# Fitting a nanobody to an archaeal HicB-like protein

The target is an archaeal protein with a HicB-like antitoxin domain, a family named for its role in toxin-antitoxin systems.

Target sequence: MELQLTAVLRKEDVGGYSSVCPELEVASQGETVDEAIENLKEATELYLEGAKELGVLNEKLSEAGIEIKEGCVRKSPVLTTPIHAVMPA

The binder is a nanobody of 124 residues, numbered sequentially along its chain rather than by an antibody scheme.

Starting nanobody: QVQLQQSGGGLVQAGGSLRLSCAASGRTGVFNGMGWFRQAPGKEREFVGGIRYISRSTTYADSVRGRFTISRDDAKATVYLQMNSLKPEDTAVYYCATIIGLSWDAYGLLGTIWGQGTQVTVSS

A model of the two together, with the target as the first chain:
Amino acid sequence: MELQLTAVLRKEDVGGYSSVCPELEVASQGETVDEAIENLKEATELYLEGAKELGVLNEKLSEAGIEIKEGCVRKSPVLTTPIHAVMPA
Amino acid sequence: QVQLQQSGGGLVQAGGSLRLSCAASGRTGVFNGMGWFRQAPGKEREFVGGIRYISRSTTYADSVRGRFTISRDDAKATVYLQMNSLKPEDTAVYYCATIIGLSWDAYGLLGTIWGQGTQVTVSS
């Protein structure tokens, strides 16, 4: 069973990229975009394995808006959009 | 597949200094940082400080801020905890840990790999 999740990347000033899965609050990094994505996938899999071993997997998925029923994944939509915020004076 | 080997520690007089090391081996690029934790006898494990690898930002618990410094040697995949101005209340077993979460709380520590621990004893 595959779980579709979101990766958000940021290029860092010191070089390389940080990557985050906002649904599970997992983070990784890499020197290239592709590496940061691949590392995030592996970090996410480690997270899910750890949660299963501790018996909290369903709790963590539910908190992320993810439900698994009869082998089917139902996930609340994740939408992204820019916002405009005013800097303090 | 990833292992953490700690070194350093020992007995030191109050006011003294120690440097702890945590060397990572294996495929470490998966992790976004490394932290230091400590556990005194009869107490819960507590966060000491951590470093995020790519941003190099550091975070410290209030009890050690200004006295402890975390640094990393990327070539050796090693993170250091420089402990200065040590106090008897710093006596504990110190652990390093990898991190893949965004925070140092229980959720941020899922999937964490822990070092074996090293004793630090500060005599008065």

The site on the target combines strand residues, including E25 through Q29, with helical residues between N39 and E63. All structures and binding outcomes here are computed, and none comes from an experiment.

Each mutant is built from the best design so far, the incumbent, and compared with it. Replacements are always in the nanobody, in the binding loops CDR1, CDR2 and CDR3.

## 1. R56T

Our calculations indicate that R56T is about neutral for complex formation. It swaps a long, positively charged CDR2 side chain for a short polar one. Neither the starting design nor the mutant docks reliably, so there are no contacts to interpret. The start remains the incumbent.

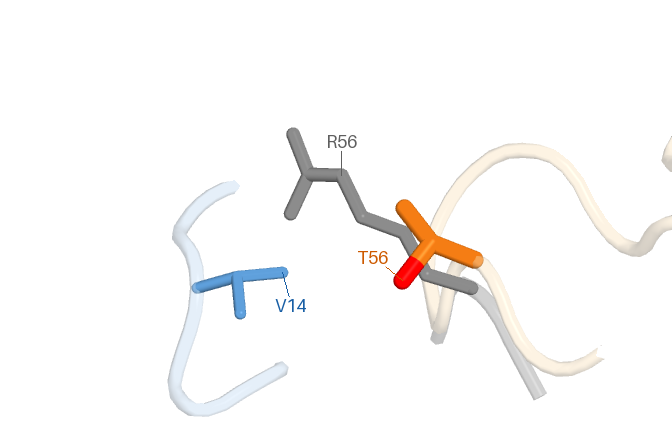
R56T near target V14, with the old side chain in gray, the new one in orange and target residues in blue. Each close-up shows one of several predicted models, with close polar atoms joined by dashes; some don't hold up in repeat predictions, and the text doesn't count them.

## 2. N32A

For N32A, predicted affinity is similar to the incumbent's. Alanine removes an amide capable of hydrogen bonding from CDR1, but with the binding geometry uncertain both before and after, we cannot tell whether that amide has a partner. N32 stays.

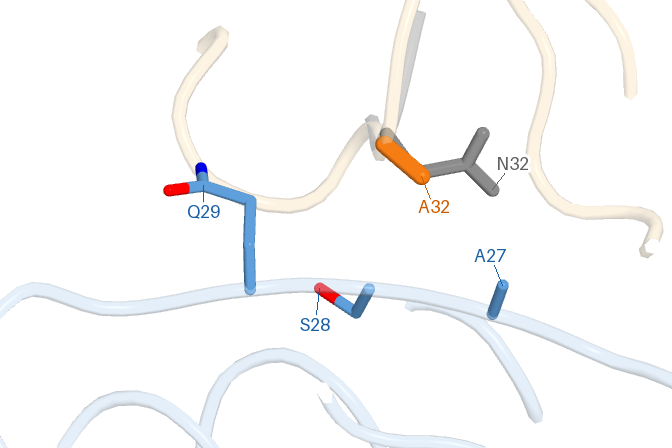
N32A with target A27, S28 and Q29.

## 3. L102F

Predicted affinity after L102F stands below the incumbent's. This CDR3 position remains hydrophobic while gaining a larger, rigid ring. The extra bulk may be hard to accommodate, though neither model is dependable enough to show it. We keep leucine.

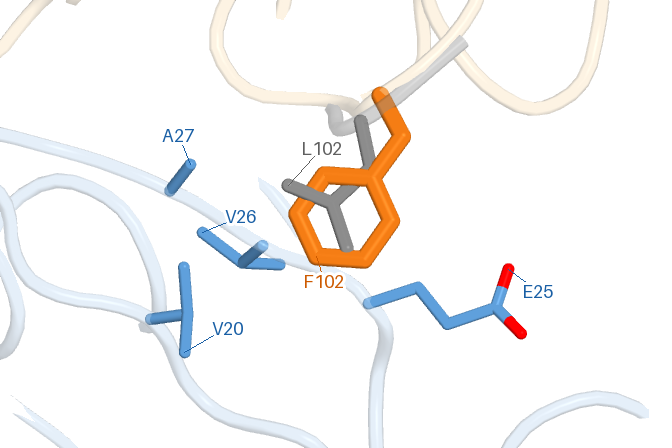
L102F with target V20, E25, V26 and A27.

## 4. G29I

Benchmarked against the incumbent, G29I ranks lower for predicted binding. Glycine allows tight approaches and backbone angles that branched isoleucine resists, so CDR1 may need that freedom. The docking is still unresolved, which leaves this a guess. G29 is retained.

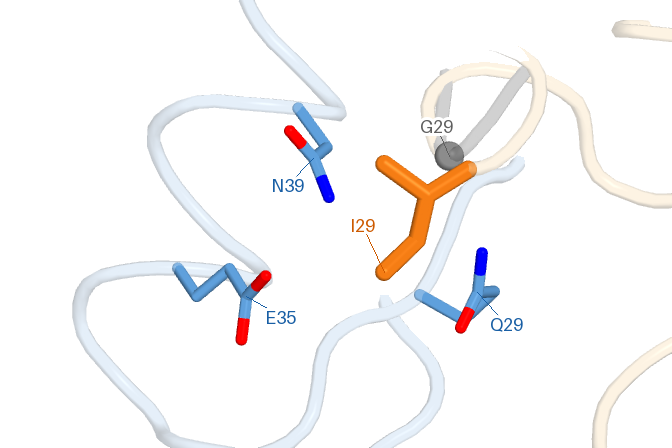
G29I with target Q29, E35 and N39.

## 5. I100V

The calculations indicate that I100V favors complex formation, and a well-defined binding geometry now appears. In CDR3, the backbone of V100 hydrogen bonds to the backbone of target A27, while its side chain rests against target A43 and Y47.

This one residue thus links the target's strand to its helix. Valine is isoleucine shortened by a carbon, and the smaller shape may let the two backbones approach more closely. The mutant becomes the incumbent.

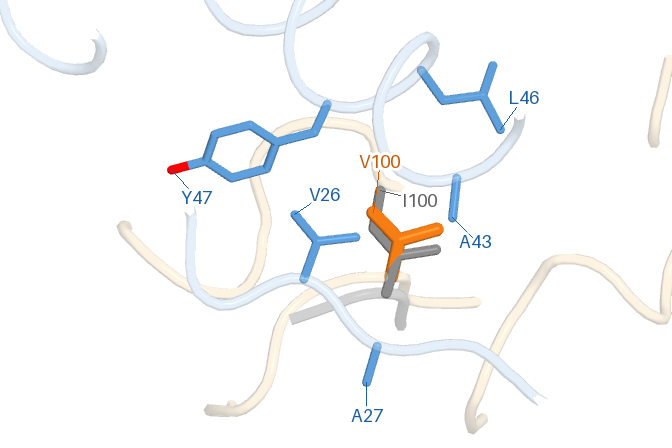
I100V with target V26, A27, A43, L46 and Y47.

## 6. G111K

With G111K, predicted affinity is lower than the incumbent's. G111, in CDR3, only grazes the target helix at L46, Y47 and G50, and with lysine there the model no longer settles on a reliable complex. A light contact need not mean spare room: glycine may fit because it has no side chain. It stays.

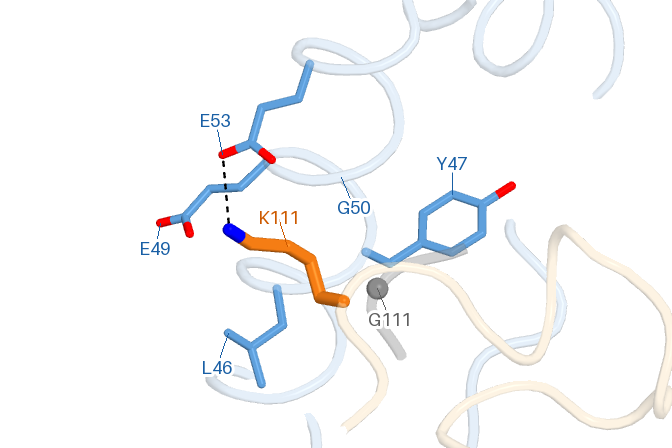
G111K with target L46, Y47, E49, G50 and E53.

## 7. G111T

Expected affinity after G111T falls below that of the incumbent. Threonine is uncharged and much shorter than lysine, yet the placement beside target L46, Y47 and G50 again becomes uncertain. Together the two mutants suggest a need for glycine's size or flexibility, so G111 remains.

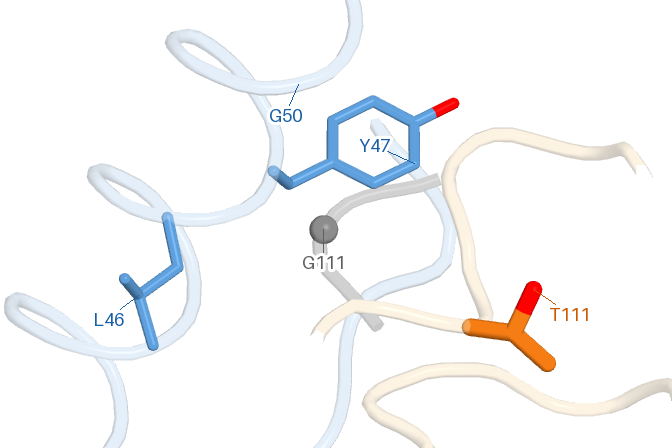
G111T laid onto the earlier design's pose, with target L46, Y47 and G50.

## 8. F31L

Set against the incumbent, F31L ranks far lower for predicted binding. The F31 ring in CDR1 lies against target L46, whereas the leucine mutant has no trustworthy docking. Both side chains are hydrophobic, so the ring's broad, flat shape probably matters, either for covering L46 or for supporting the loop. The replacement is dropped.

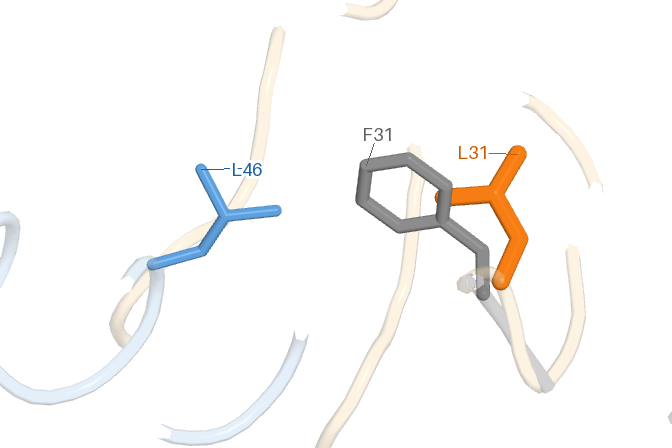
F31L with target L46.

## 9. N32A + L102T

Our calculations indicate that N32A + L102T disfavors complex formation. In the incumbent, both residues hold the target strand. The N32 side chain touches target A27 and hydrogen bonds to its backbone. L102 lies against target E25 and A27 and pairs its own backbone with that of E25.

Alanine cannot make the side-chain bond, threonine offers less nonpolar surface, and the mutant's placement is unreliable. Either change could be responsible. N32A was neutral earlier, but in a design with no settled interface. Neither is kept.

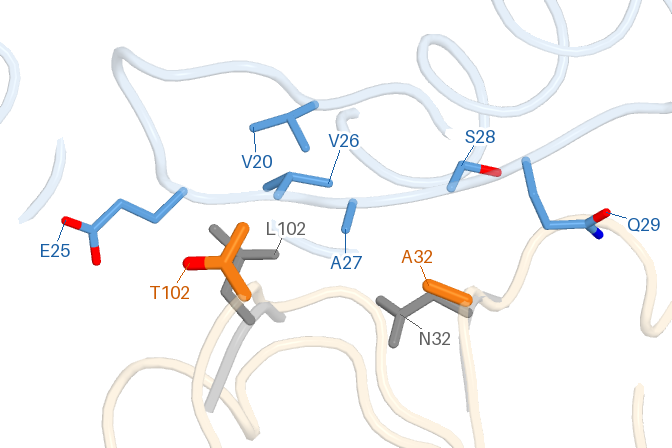
N32A + L102T with target V20, E25, V26, A27, S28 and Q29.

## 10. G101M

The G101M mutant has lower predicted affinity than the incumbent. G101, in CDR3, just brushes target E25 and V26, while methionine makes fuller contact with E25 and reaches Y47.

Elsewhere, however, the nanobody's V100 loses target Y47, and its Y107 loses contact with target K60. The long side chain seems to gain its place by displacing the rest of the loop. Glycine stays.

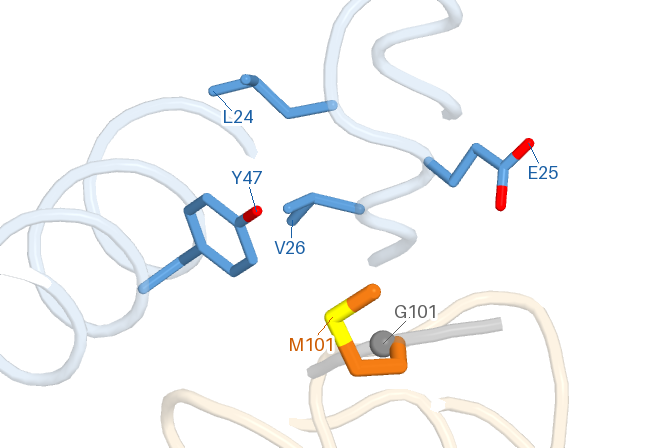
G101M with target L24, E25, V26 and Y47.

## 11. V30N

Predicted affinity after V30N stands far below the incumbent's. V30, in CDR1, hydrogen bonds through its backbone to target S28 and sets its side chain against E42 and A43 on the helix. With asparagine, the docking becomes uncertain.

The two residues are similar in size, but a polar amide is costly to bury without hydrogen-bond partners, which may explain the drop. We keep V30.

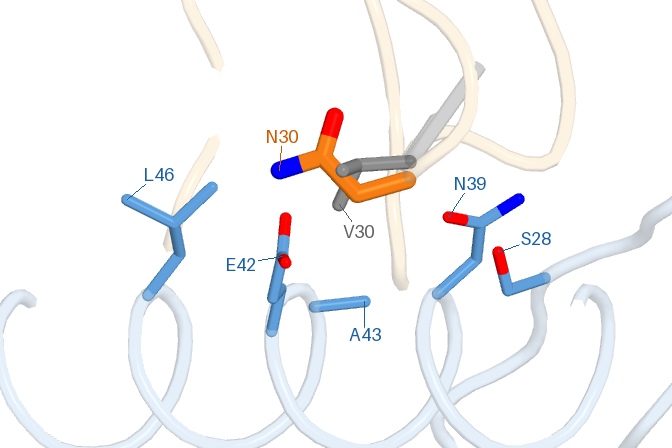
V30N with target S28, N39, E42, A43 and L46.

## 12. F31Y + I54A

Compared with the incumbent, F31Y + I54A ranks higher for predicted binding. Tyrosine preserves the aromatic contact with target L46 and adds a hydroxyl. In CDR2, I54 touches target E12 and Q29; alanine keeps these contacts and also meets S18.

A small side chain may sit more comfortably on that polar patch than bulky isoleucine does. The replacements arrive together, though, so neither can claim the gain alone. Both enter the new incumbent, alongside I100V.

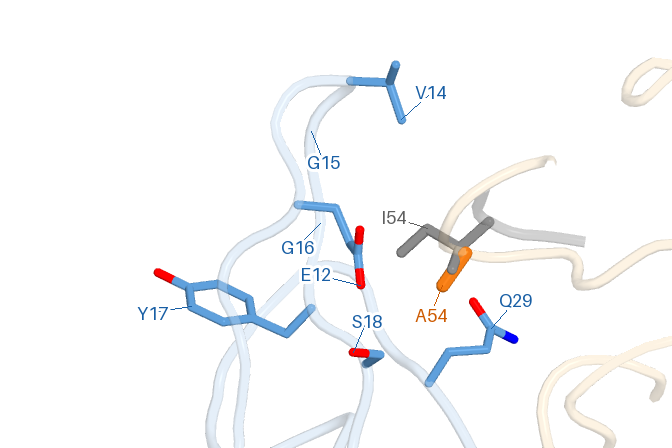
I54A with target E12, V14, G15, G16, Y17, S18 and Q29.

## 13. V100L + L110Q

The calculations indicate that V100L + L110Q works against complex formation. L100 keeps valine's backbone bond to target A27 and its contacts with A43 and Y47, and adds L46. Farther along CDR3, L110 covers a hydrophobic target patch of Y47, A51, L54 and V56, of which glutamine retains only Y47.

The nanobody's Y31 also loses target L46, and its Y107 loses a hydrogen bond to target E59. Glutamine may suit the greasy patch poorly, and the larger L100 may crowd Y31, but the effects cannot be separated. Both replacements are set aside.

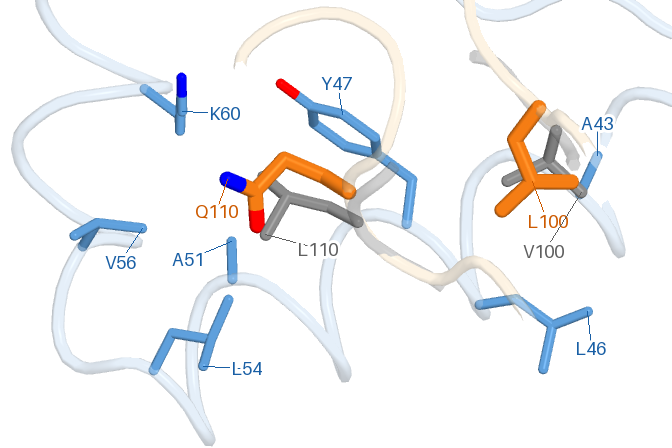
V100L + L110Q with target A43, L46, Y47, A51, L54, V56 and K60.

## 14. Y107W

For Y107W, predicted affinity is higher than the incumbent's. Y107, in CDR3, hydrogen bonds to target E59 and leans on K60. Tryptophan gives up that bond but spreads across target V56, E59 and K60, while its backbone gains a hydrogen bond to target Y47.

Glutamate and lysine have nonpolar stems beneath their charged tips, so a broad ring can cover them along with the valine. That coverage and the new bond plausibly outweigh the loss. W107 joins the incumbent.

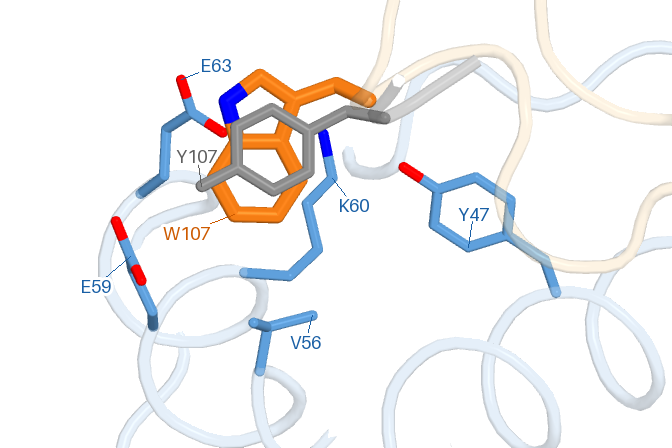
Y107W with target Y47, V56, E59, K60 and E63.

## 15. L109G

Computed affinity after L109G lies far below that of the incumbent. Neither leucine nor glycine at this CDR3 position makes lasting contact with the target, yet the interface shifts. The nanobody's N32 loses its bond to the target A27 backbone, and W107 loses both its bond to target Y47 and its contact with V56.

V100 picks up target V26 and L110 picks up target K60, apparently without compensating. L109 probably braces the loop in a way flexible glycine cannot, and it stays.

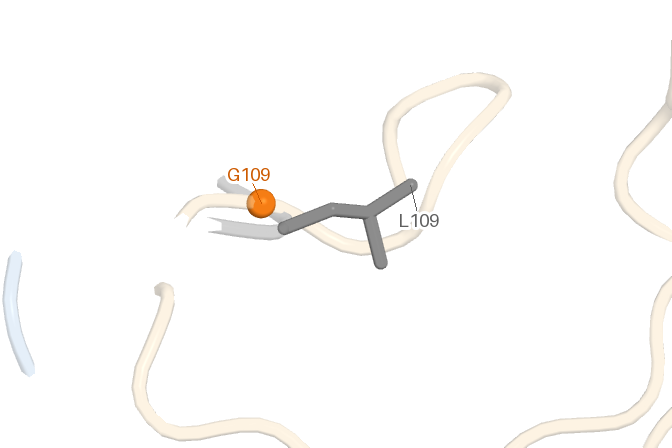
L109G, with no target residue close enough to be drawn.

## 16. D105E

Benchmarked against the incumbent, D105E ranks far lower for predicted binding. This CDR3 replacement keeps the charge and adds just one carbon, and neither residue consistently touches the target. Even so, hydrogen bonds vanish from the nanobody's G29 to target S28, from N32 to target A27, and from W107 to target Y47, while L110 gains contact with target K60.

Aspartate often secures turns by bonding to nearby backbone, and glutamate may be too long for that job. The contacts do not establish this explanation. D105 is retained.

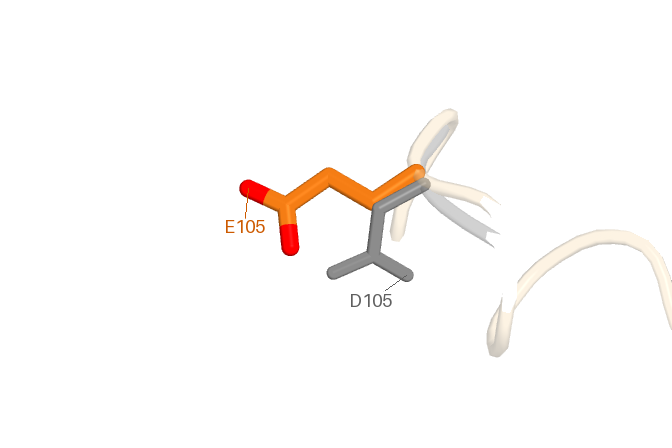
D105E, with no target residue close enough to be drawn.

## The final design

The best design overall comes from mutant 14 and carries F31Y + I54A + I100V + Y107W. Its predicted binding is far better than the start's, and its interface is modelled with confidence.

Final nanobody: QVQLQQSGGGLVQAGGSLRLSCAASGRTGVYNGMGWFRQAPGKEREFVGGIRYASRSTTYADSVRGRFTISRDDAKATVYLQMNSLKPEDTAVYYCATIVGLSWDAWGLLGTIWGQGTQVTVSS

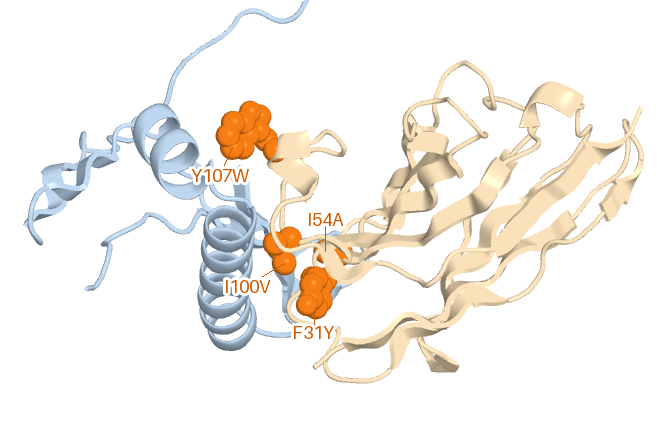
The whole final complex, with the target in pale blue, the nanobody in pale orange and side chains that differ from the start as orange spheres.

## What this target wants

The predictions favor a binder that hydrogen bonds along the target's strand while covering the neighboring helical surface with nonpolar side chains. The nanobody's V100 and L102 pair with the backbone of target A27 and E25, the N32 amide also bonds to A27, and the backbone of G29, V30 and Y31 engages target S28 and Q29. The nanobody's R27, never varied here, adds a salt bridge to target E42 and a hydrogen bond to N39.

Among side chains, the models prefer compact valines at nanobody positions 30 and 100 against target A43, an aromatic ring at 31 over target L46, and leucine at 102. Tryptophan at 107 suits target V56, E59 and K60. Leucine at 110 on the hydrophobic patch and alanine at 54 on the polar one also look suitable, although both were tested only in paired changes.

The predictions argue against adding side chains at the nanobody's G29, G101 and G111, or making its hydrophobic contact residues polar. They also favor keeping D105 and L109, which hold no steady contact with the target but appear to keep the contacting residues in place.